# Side-chain replacements in a minibinder against a Bacillus PD(D/E)XK protein

The target is a PD(D/E)XK endonuclease domain-containing protein from Bacillus.

Target sequence: MNRRGMIGYASEKLVELDLLFQGVVVLLPSQPDLEYDLVAIVDGGHFKVQVKTGKRKEDKALIADLRKSANPRNPYKRLHYEQGDVDIFAITDPETRRVAYFPLGEVKREVTFRFEERSCNNGHEERPFDDFTDIRTAIERMKRLRGNAEEVSA

Starting binder sequence: MMTFKEKIDYYKKQGLITTLKDLIEAAKELAGAYIRDGLEKGLNSEEYAEDLSEASKLAREELRKSNQ

Predicted complex (target, then binder):
């Protein structure tokens, strides 16, 4: 297993442990080459989770690129995950071992979570890291984006 | 070098790990160390991967026991 595969493996285990800590049932797929890394069962719903290792910008922010990696075997594959491939991204913070959860479709490319208070002068959308540590928050945001009443009842 | 299980047994004897949450936090520390070592040092350590797999198993087993 190469270095990137090992870092990804450790991030997947960190997310598994974080969800276990939250009392969430986690299913691990036995086959390779899926678009998601694990399935979280929350209140009877099944949510496909893709794990991303977050990149720290000092003590100020955690950043993750939510696009697919380049696919050398299918150059026509989209750079973005599609609905049905992934429901929730889990973004690890390697320094604190905490995890942020974020739905597919809210941003096109990358998400930024903030650890520090920000200047209010320029009005960029700010996402405090502590607001995204519960997978249920990401699920609620996902359901709003999709407008699917049947998934809300599940 | 101490395995994760040996370290946990030592910390239990010292009173530093007494709950399921303590165990999970220790396992998350192991995972975090693995990520940092890979990112900062470029290390490729299969020992960490095996140890982390065992840590996950221990955490799941303790959860099962607490639900009995």
């Amino acid at each position: 297993m190469n270095r990137r595969g090992m870092i990804g493996y450790a991030s997947e285990k960190l997310v598994e442990l974080d969800l276990l800590f939250q009392g969430v049932v986690v299913l691990l797929p036995s086959q390779p080459d899926l678009e998601y890394d694990l399935v979280a069962i929350v209140d009877g719903g099944h949510f496909k989770v893709q794990v991303k290792t977050g990149k720290r910008k000092e003590d100020k922010a955690l950043i993750a690129d939510l696009r697919k990696s380049a696919n050398p075997r299918n150059p026509y594959k989209r750079l973005h995950y599609e609905q049905g491939d992934v429901d929730i991204f889990a973004i690890t913070d390697p320094e604190t071992r905490r995890v942020a959860y974020f739905p597919l479709g809210e941003v096109k490319r990358e998400v930024t979570f903030r650890f520090e208070e920000r200047s209010c002068n320029n009005g960029h959308e700010e996402r405090p890291f502590d607001d995204f540590t519960d997978i249920r928050t990401a699920i609620e945001r996902m359901k709003r984006l999709r407008g699917n009443a049947e998934e809300v009842s599940a | 070098m101490m395995t994760f299980k040996e370290k946990i047994d030592y910390y239990k004897k010292q009173g530093l790990i007494t709950t399921l949450k303590d165990l999970i936090e220790a396992a998350k520390e192991l995972a975090g160390a693995y990520i940092r070592d890979g990112l900062e040092k470029g290390l490729n350590s299969e020992e960490y991967a095996e140890d982390l797999s065992e840590a996950s198993k221990l955490a799941r087993e303790e959860l099962r026991k607490s639900n009995q």

All structures and binding effects described here are computed predictions, not measurements.

## Round 1: Ile24Met/Glu25Val

In binder helix 2, Ile24 rests against the target's Leu17, Leu20 and Phe21, while Glu25 only grazes Phe21. For the Ile24Met/Glu25Val variant, predicted affinity falls relative to the starting design, which remains the template, the best design so far.

The variant cannot be placed reliably on the target, so its contacts are unknown. Flexible methionine may fit this hydrophobic patch less snugly than isoleucine, though Val25 could also be responsible.

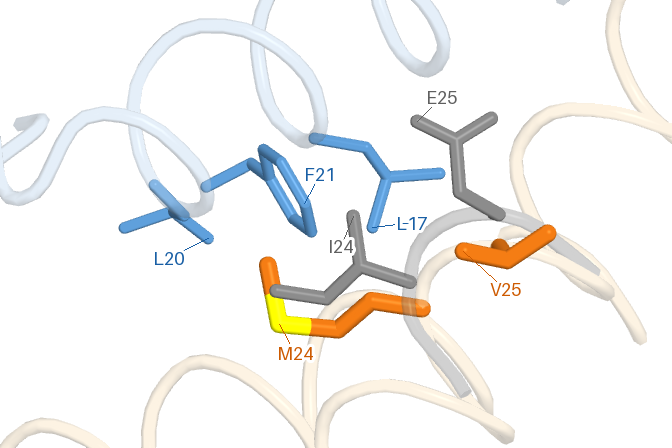
Ile24Met/Glu25Val beside target Leu17, Leu20 and Phe21, with old side chains gray, new ones orange and target residues blue. Each close-up shows one of several predicted models, with close polar atoms joined by dashes; the text counts only contacts that most of the models share.

## Round 2: Arg60Val

Arg60, in binder helix 3, lies against target Glu16 and forms a salt bridge with it. With Arg60Val, the binder's predicted hold loosens, and the template is kept.

No dependable bound structure emerges. Valine is short and uncharged, so losing the salt bridge is the likely cost.

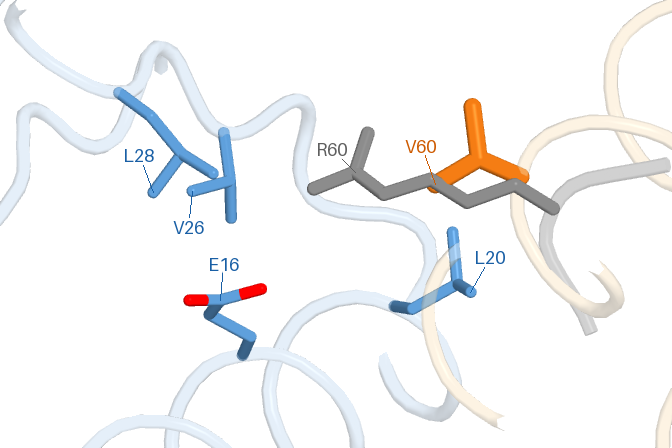
Arg60Val with target Glu16, Leu20, Val26 and Leu28.

## Round 3: Ser56Met/Arg60Ala

The binder's Ser56 and Arg60 both engage target Glu16, by a hydrogen bond and a salt bridge respectively. Ser56Met/Arg60Ala is predicted to be an affinity-reducing change and is dropped.

The binding geometry is uncertain, but neither new side chain is a good polar partner for a carboxylate, which may leave target Glu16 unsatisfied.

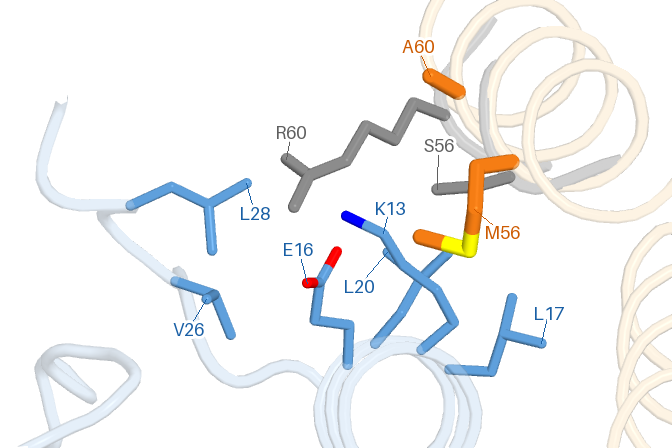
Ser56Met/Arg60Ala near target Lys13, Glu16, Leu17 and Leu20.

## Round 4: Ile35Phe/Glu46Met

Ile35 in binder helix 2 sits among the target's Ala10, Ser11 and Pro94, and Glu46 in helix 3 brushes target Met1. The computed verdict on Ile35Phe/Glu46Met is a loss, so the template stands.

The variant has no reliable placement. A phenyl ring may be too bulky for the space isoleucine fills, although the two replacements are not separated.

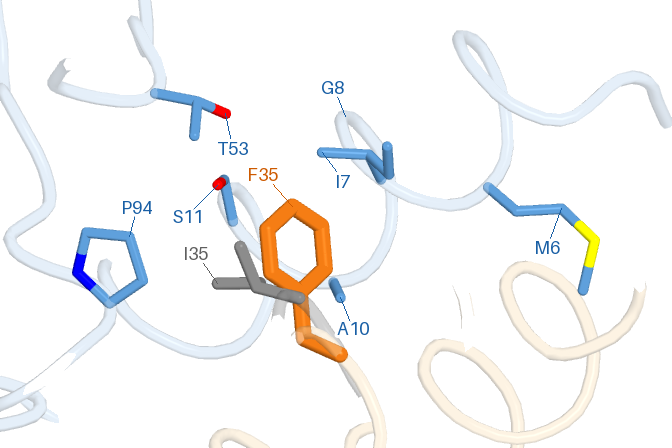
Ile35Phe laid onto the template's pose, near target Ile7, Ala10, Ser11 and Pro94.

## Round 5: Tyr34Val/Asn44Asp

Tyr34 in binder helix 2 contacts the target's Met6 and Ala10, and Asn44 in the following loop just reaches target Arg3. For Tyr34Val/Asn44Asp, predicted affinity rises, and this variant becomes the template.

Val34 keeps both partners, while Asp44 makes no lasting target contact. The contacts alone do not explain the gain, though a compact hydrophobic side chain may let the helices settle together more easily.

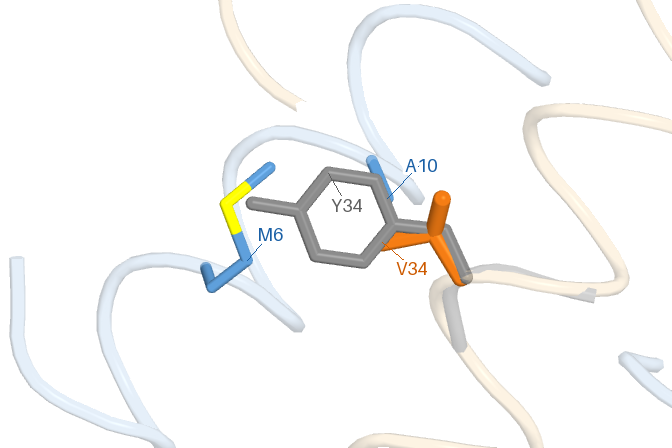
Tyr34Val with target Met6 and Ala10.

## Round 6: Leu39Glu/Ser56Lys

Leu39 in binder helix 2 covers target Ile7. Binder Ser56 lies against target Lys13 and hydrogen-bonds to Glu16. With Leu39Glu/Ser56Lys, the modelled hold loosens sharply, and neither replacement is kept.

There is no trustworthy complex to inspect. Glu39 would bring a charge to a hydrophobic contact, and Lys56 could crowd and repel target Lys13, so either may contribute.

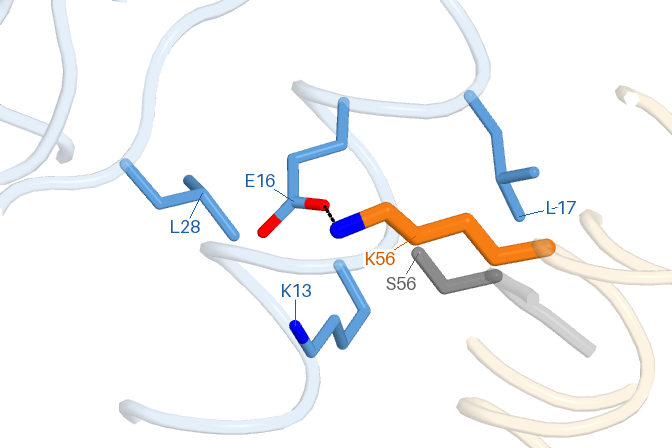
Ser56Lys among target Lys13, Glu16, Leu17 and Leu28.

## Round 7: Glu29Asp/Tyr48Leu

Glu29 in binder helix 2 leans on target Arg97, and Tyr48 in helix 3 lightly touches target Met6. Glu29Asp/Tyr48Leu is computed to be affinity-reducing, leaving the template unchanged.

Its bound arrangement is unresolved. Aspartate keeps the charge but is one carbon shorter and may fall short of target Arg97. Losing the tyrosine ring could matter too.

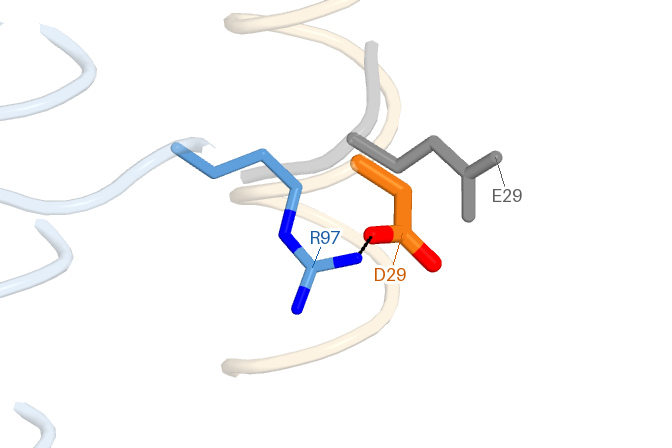
Glu29Asp beside target Arg97.

## Round 8: Ala27Met/Ala49Glu

Ala27 in binder helix 2 meets target Leu17, and Ala49 in helix 3 meets target Met6. The predicted verdict on Ala27Met/Ala49Glu is a loss, and the pair is discarded.

New contacts cannot be assigned with confidence. Methionine may overfill a close-packed site, or an acid may be poorly suited to the surface around target Met6.

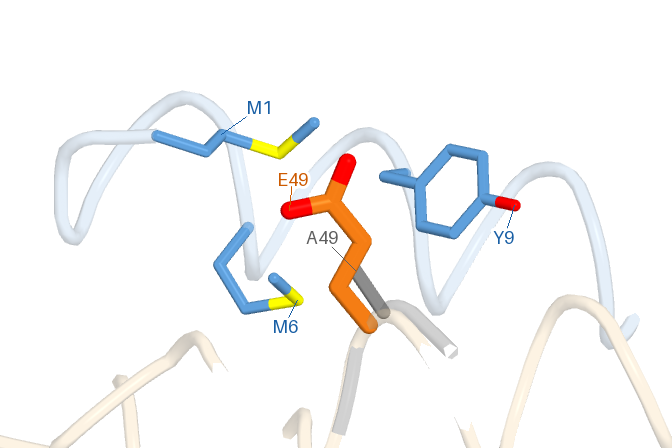
Ala49Glu with target Met1, Met6 and Tyr9.

## Round 9: Glu25Ser/Val34Phe

In the template, Glu25 lies against target Phe21, and Val34 against target Met6 and Ala10. For Glu25Ser/Val34Phe, computed affinity falls, so the template stays.

No convincing placement is found. Together with round 5, this suggests that position 34 suits valine better than an aromatic ring, but both comparisons include a second replacement.

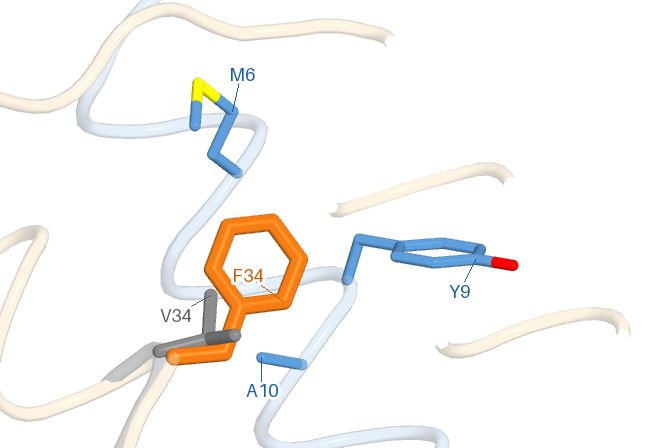
Val34Phe near target Met6, Tyr9 and Ala10.

## Round 10: Gly32Ala/Leu43Ile

Gly32 in binder helix 2 hardly reaches the target's Pro94 and Arg97, and binder loop residue Leu43 has no persistent target contact. With Gly32Ala/Leu43Ile, the predicted hold tightens, and both replacements enter the template.

Ala32 now nestles against target Pro94 and Arg97, while Ile43 skims target Arg3. The binder's Glu25 and Glu29 both gain salt bridges to Arg97, and binder Arg36 no longer sits close to that like charge. The added methyl plausibly fills a gap and steadies the helix, although Ile43 may share the credit.

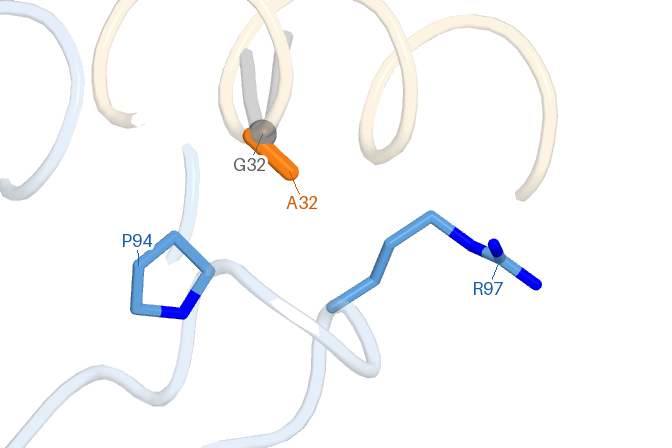
Gly32Ala with target Pro94 and Arg97.

## Round 11: Glu25Asn/Ala49Arg

Binder Glu25 forms a salt bridge with target Arg97, while binder Ala49 makes only glancing contact with target Met6 and Tyr9. Glu25Asn/Ala49Arg is predicted to be an affinity-enhancing change and becomes the template.

Asn25 gives up the salt bridge and rests on target Phe21. Arg49 extends across the target's Met1, Met6 and Tyr9. Arginine's long chain and flat tip suit methionine and aromatic surfaces, which may outweigh the lost charge pair, but neither replacement is tested alone.

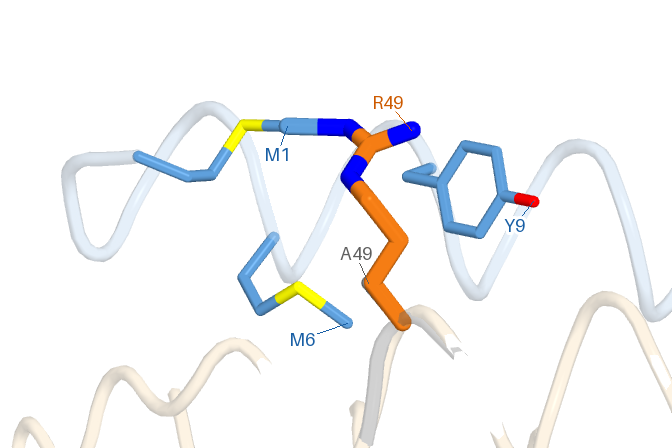
Ala49Arg with target Met1, Met6 and Tyr9.

## Round 12: Ala32Tyr/Ile35His

Binder Ala32 contacts target Pro94 and Arg97, and binder Ile35 contacts target Ala10, Ser11 and Pro94. The computed verdict on Ala32Tyr/Ile35His is a large loss, and the template is retained.

The complex cannot be modelled with confidence. Tyrosine probably exceeds the room available to a methyl group, and histidine puts a polar ring in an aliphatic site. Both rings tried at position 35 accompany losses, each alongside another replacement.

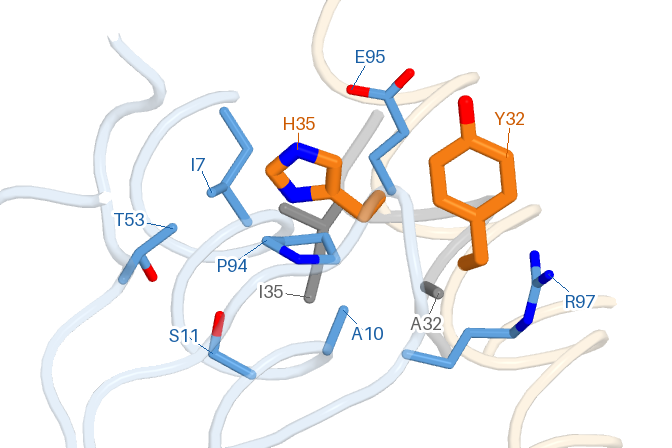
Ala32Tyr/Ile35His near target Ala10, Ser11, Pro94 and Arg97.

## Round 13: Lys28Ala/Arg49Ala

Lys28 in binder helix 2 runs along the target's Leu14, Leu17, Asp18 and Arg97, forming a salt bridge with Asp18. Binder Arg49 covers target Met1, Met6 and Tyr9. For Lys28Ala/Arg49Ala, predicted affinity falls steeply, so the template keeps both long side chains.

Ala28 loses the salt bridge and only brushes target Leu14, Leu17 and Arg97. Ala49 retains faint contact with target Met6 and Tyr9. The likely cause is lost packing at two sites, together with the missing charge pair.

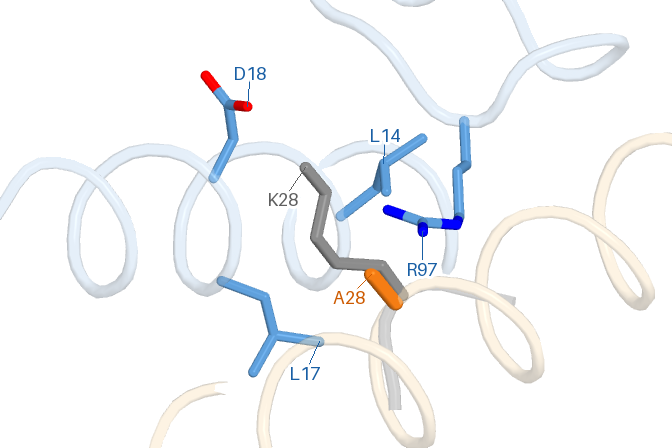
Lys28Ala with target Leu14, Leu17, Asp18 and Arg97.

## Round 14: Lys28Glu/Ser56Lys

Binder Lys28 pairs with target Asp18 beside Leu14, Leu17 and Arg97, and binder Ser56 touches target Lys13 while hydrogen-bonding to Glu16. With Lys28Glu/Ser56Lys, the expected hold loosens greatly, and the variant is set aside.

No reliable pose is available. Glu28 would turn attraction to target Asp18 into repulsion. Lys56 also features in the large loss of round 6, so it may add to the damage.

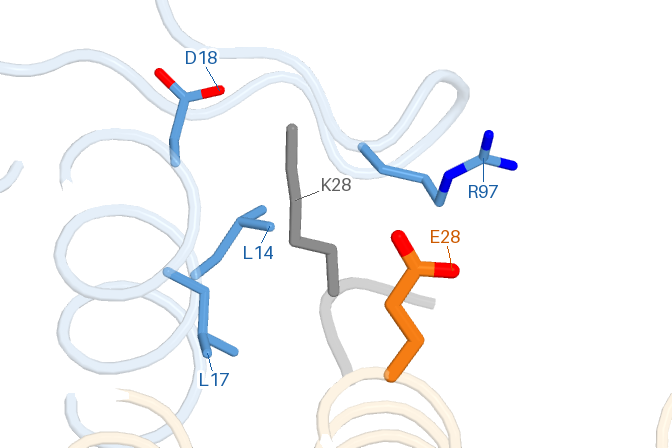
Lys28Glu laid onto the template's pose, with target Leu14, Leu17, Asp18 and Arg97.

## Round 15: Gly38Ala

Gly38, late in binder helix 2, has marginal contact with the target's Arg3 and Ile7. Gly38Ala is computed to be affinity-enhancing and joins the template.

Ala38 fits against target Met6 and Ile7, and nearby contacts shift. Binder Glu46 gains a salt bridge to target Arg3, binder Arg49 trades target Met1 for Arg3 despite their like charges, and binder Asp44 leaves target Asn2 and Arg3. This gain belongs to one methyl group, probably through better hydrophobic packing and a firmer helix.

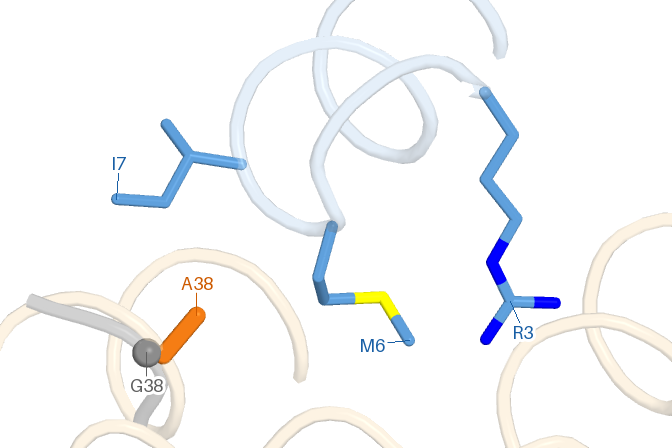
Gly38Ala near target Arg3, Met6 and Ile7.

## Round 16: Ala38Ser/Ser56Asp

Binder Ala38 sits on target Met6 and Ile7, and binder Ser56 hydrogen-bonds to target Glu16. The predicted verdict on Ala38Ser/Ser56Asp is a loss, so neither is carried forward.

Ser38 keeps the same neighbors but presents a hydroxyl to nonpolar side chains. Asp56 gains a salt bridge to target Lys13, yet exchanges the Glu16 hydrogen bond for a close pair of negative charges. These costs seem to outweigh both the new bridge and a regained contact between binder Lys28 and target Arg97.

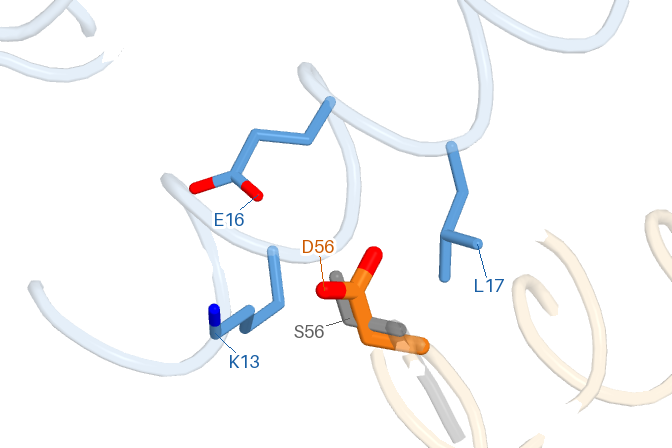
Ser56Asp with target Lys13, Glu16 and Leu17.

## Round 17: Glu29Asp/Leu52Phe

Binder Glu29 forms a salt bridge with target Arg97, and Leu52 in binder helix 3 lies among the target's Tyr9, Ala10 and Lys13. For Glu29Asp/Leu52Phe, predicted affinity falls sharply, and the template is unchanged.

The bound geometry is again uncertain. Asp29 may reach its partner poorly, as suspected in round 7, and the rigid Phe52 ring may wedge the helices apart.

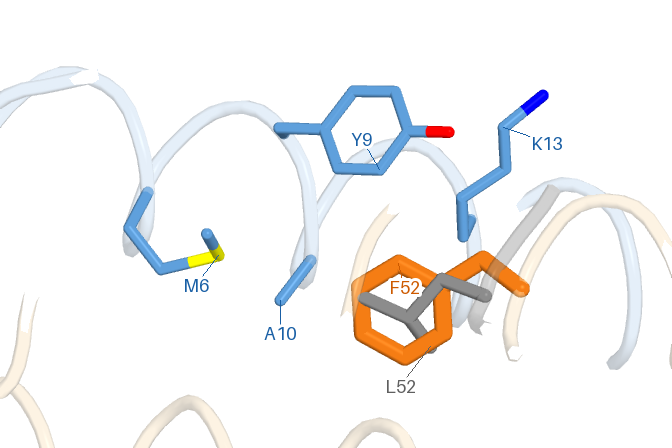
Leu52Phe among target Met6, Tyr9, Ala10 and Lys13.

## Combined design: Glu25Asn/Gly32Ala/Tyr34Val/Gly38Ala/Leu43Ile/Asn44Asp/Ala49Arg

The best design is the template from round 15, which also carries the replacements of rounds 5, 10 and 11. It is predicted to bind far better than the starting design, and its interface is modelled with confidence.

Final binder sequence: MMTFKEKIDYYKKQGLITTLKDLINAAKELAAAVIRDALEKGIDSEEYREDLSEASKLAREELRKSNQ

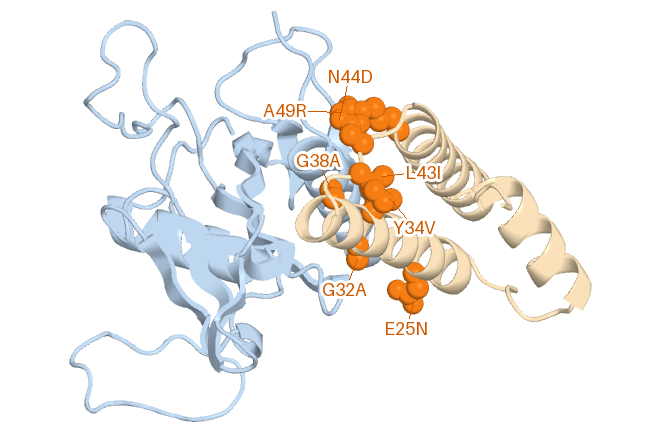
The whole final complex, with the target pale blue, the binder pale orange and side chains that differ from the start as orange spheres.

## What the target wants from a binder

The predictions favor a closely fitted aliphatic face on binder helix 2. Ile24, Ala27 and Ala31 cover the target's Leu14, Leu17, Leu20 and Phe21, while Val34, Ile35 and Leu39 cover its Met6, Ile7, Ala10 and Pro94. Alanine is preferred over glycine at binder position 38, and probably at 32. From helix 3, Leu52 and the long Arg49 extend the packing to target Tyr9.

Around this core, the predictions favor polar partners with suitable charge and reach: binder Lys28 for target Asp18, Glu29 for target Arg97, Glu46 for target Arg3, and both Ser56 and Arg60 for target Glu16. Binder Arg36 hydrogen-bonds to the backbone of target Pro94, though it is never varied.

They disfavor rings at binder positions 32, 34, 35 and 52, methionine at 24 or 27, polar side chains at 38 and 39, and long or charged ones at 56. Shortening residues 28, 29, 49 or 60, or placing an acid at 28 or 49, also accompanies weaker predicted binding. Only Arg60Val and Gly38Ala are tested singly, so the other preferences are inferences from paired replacements.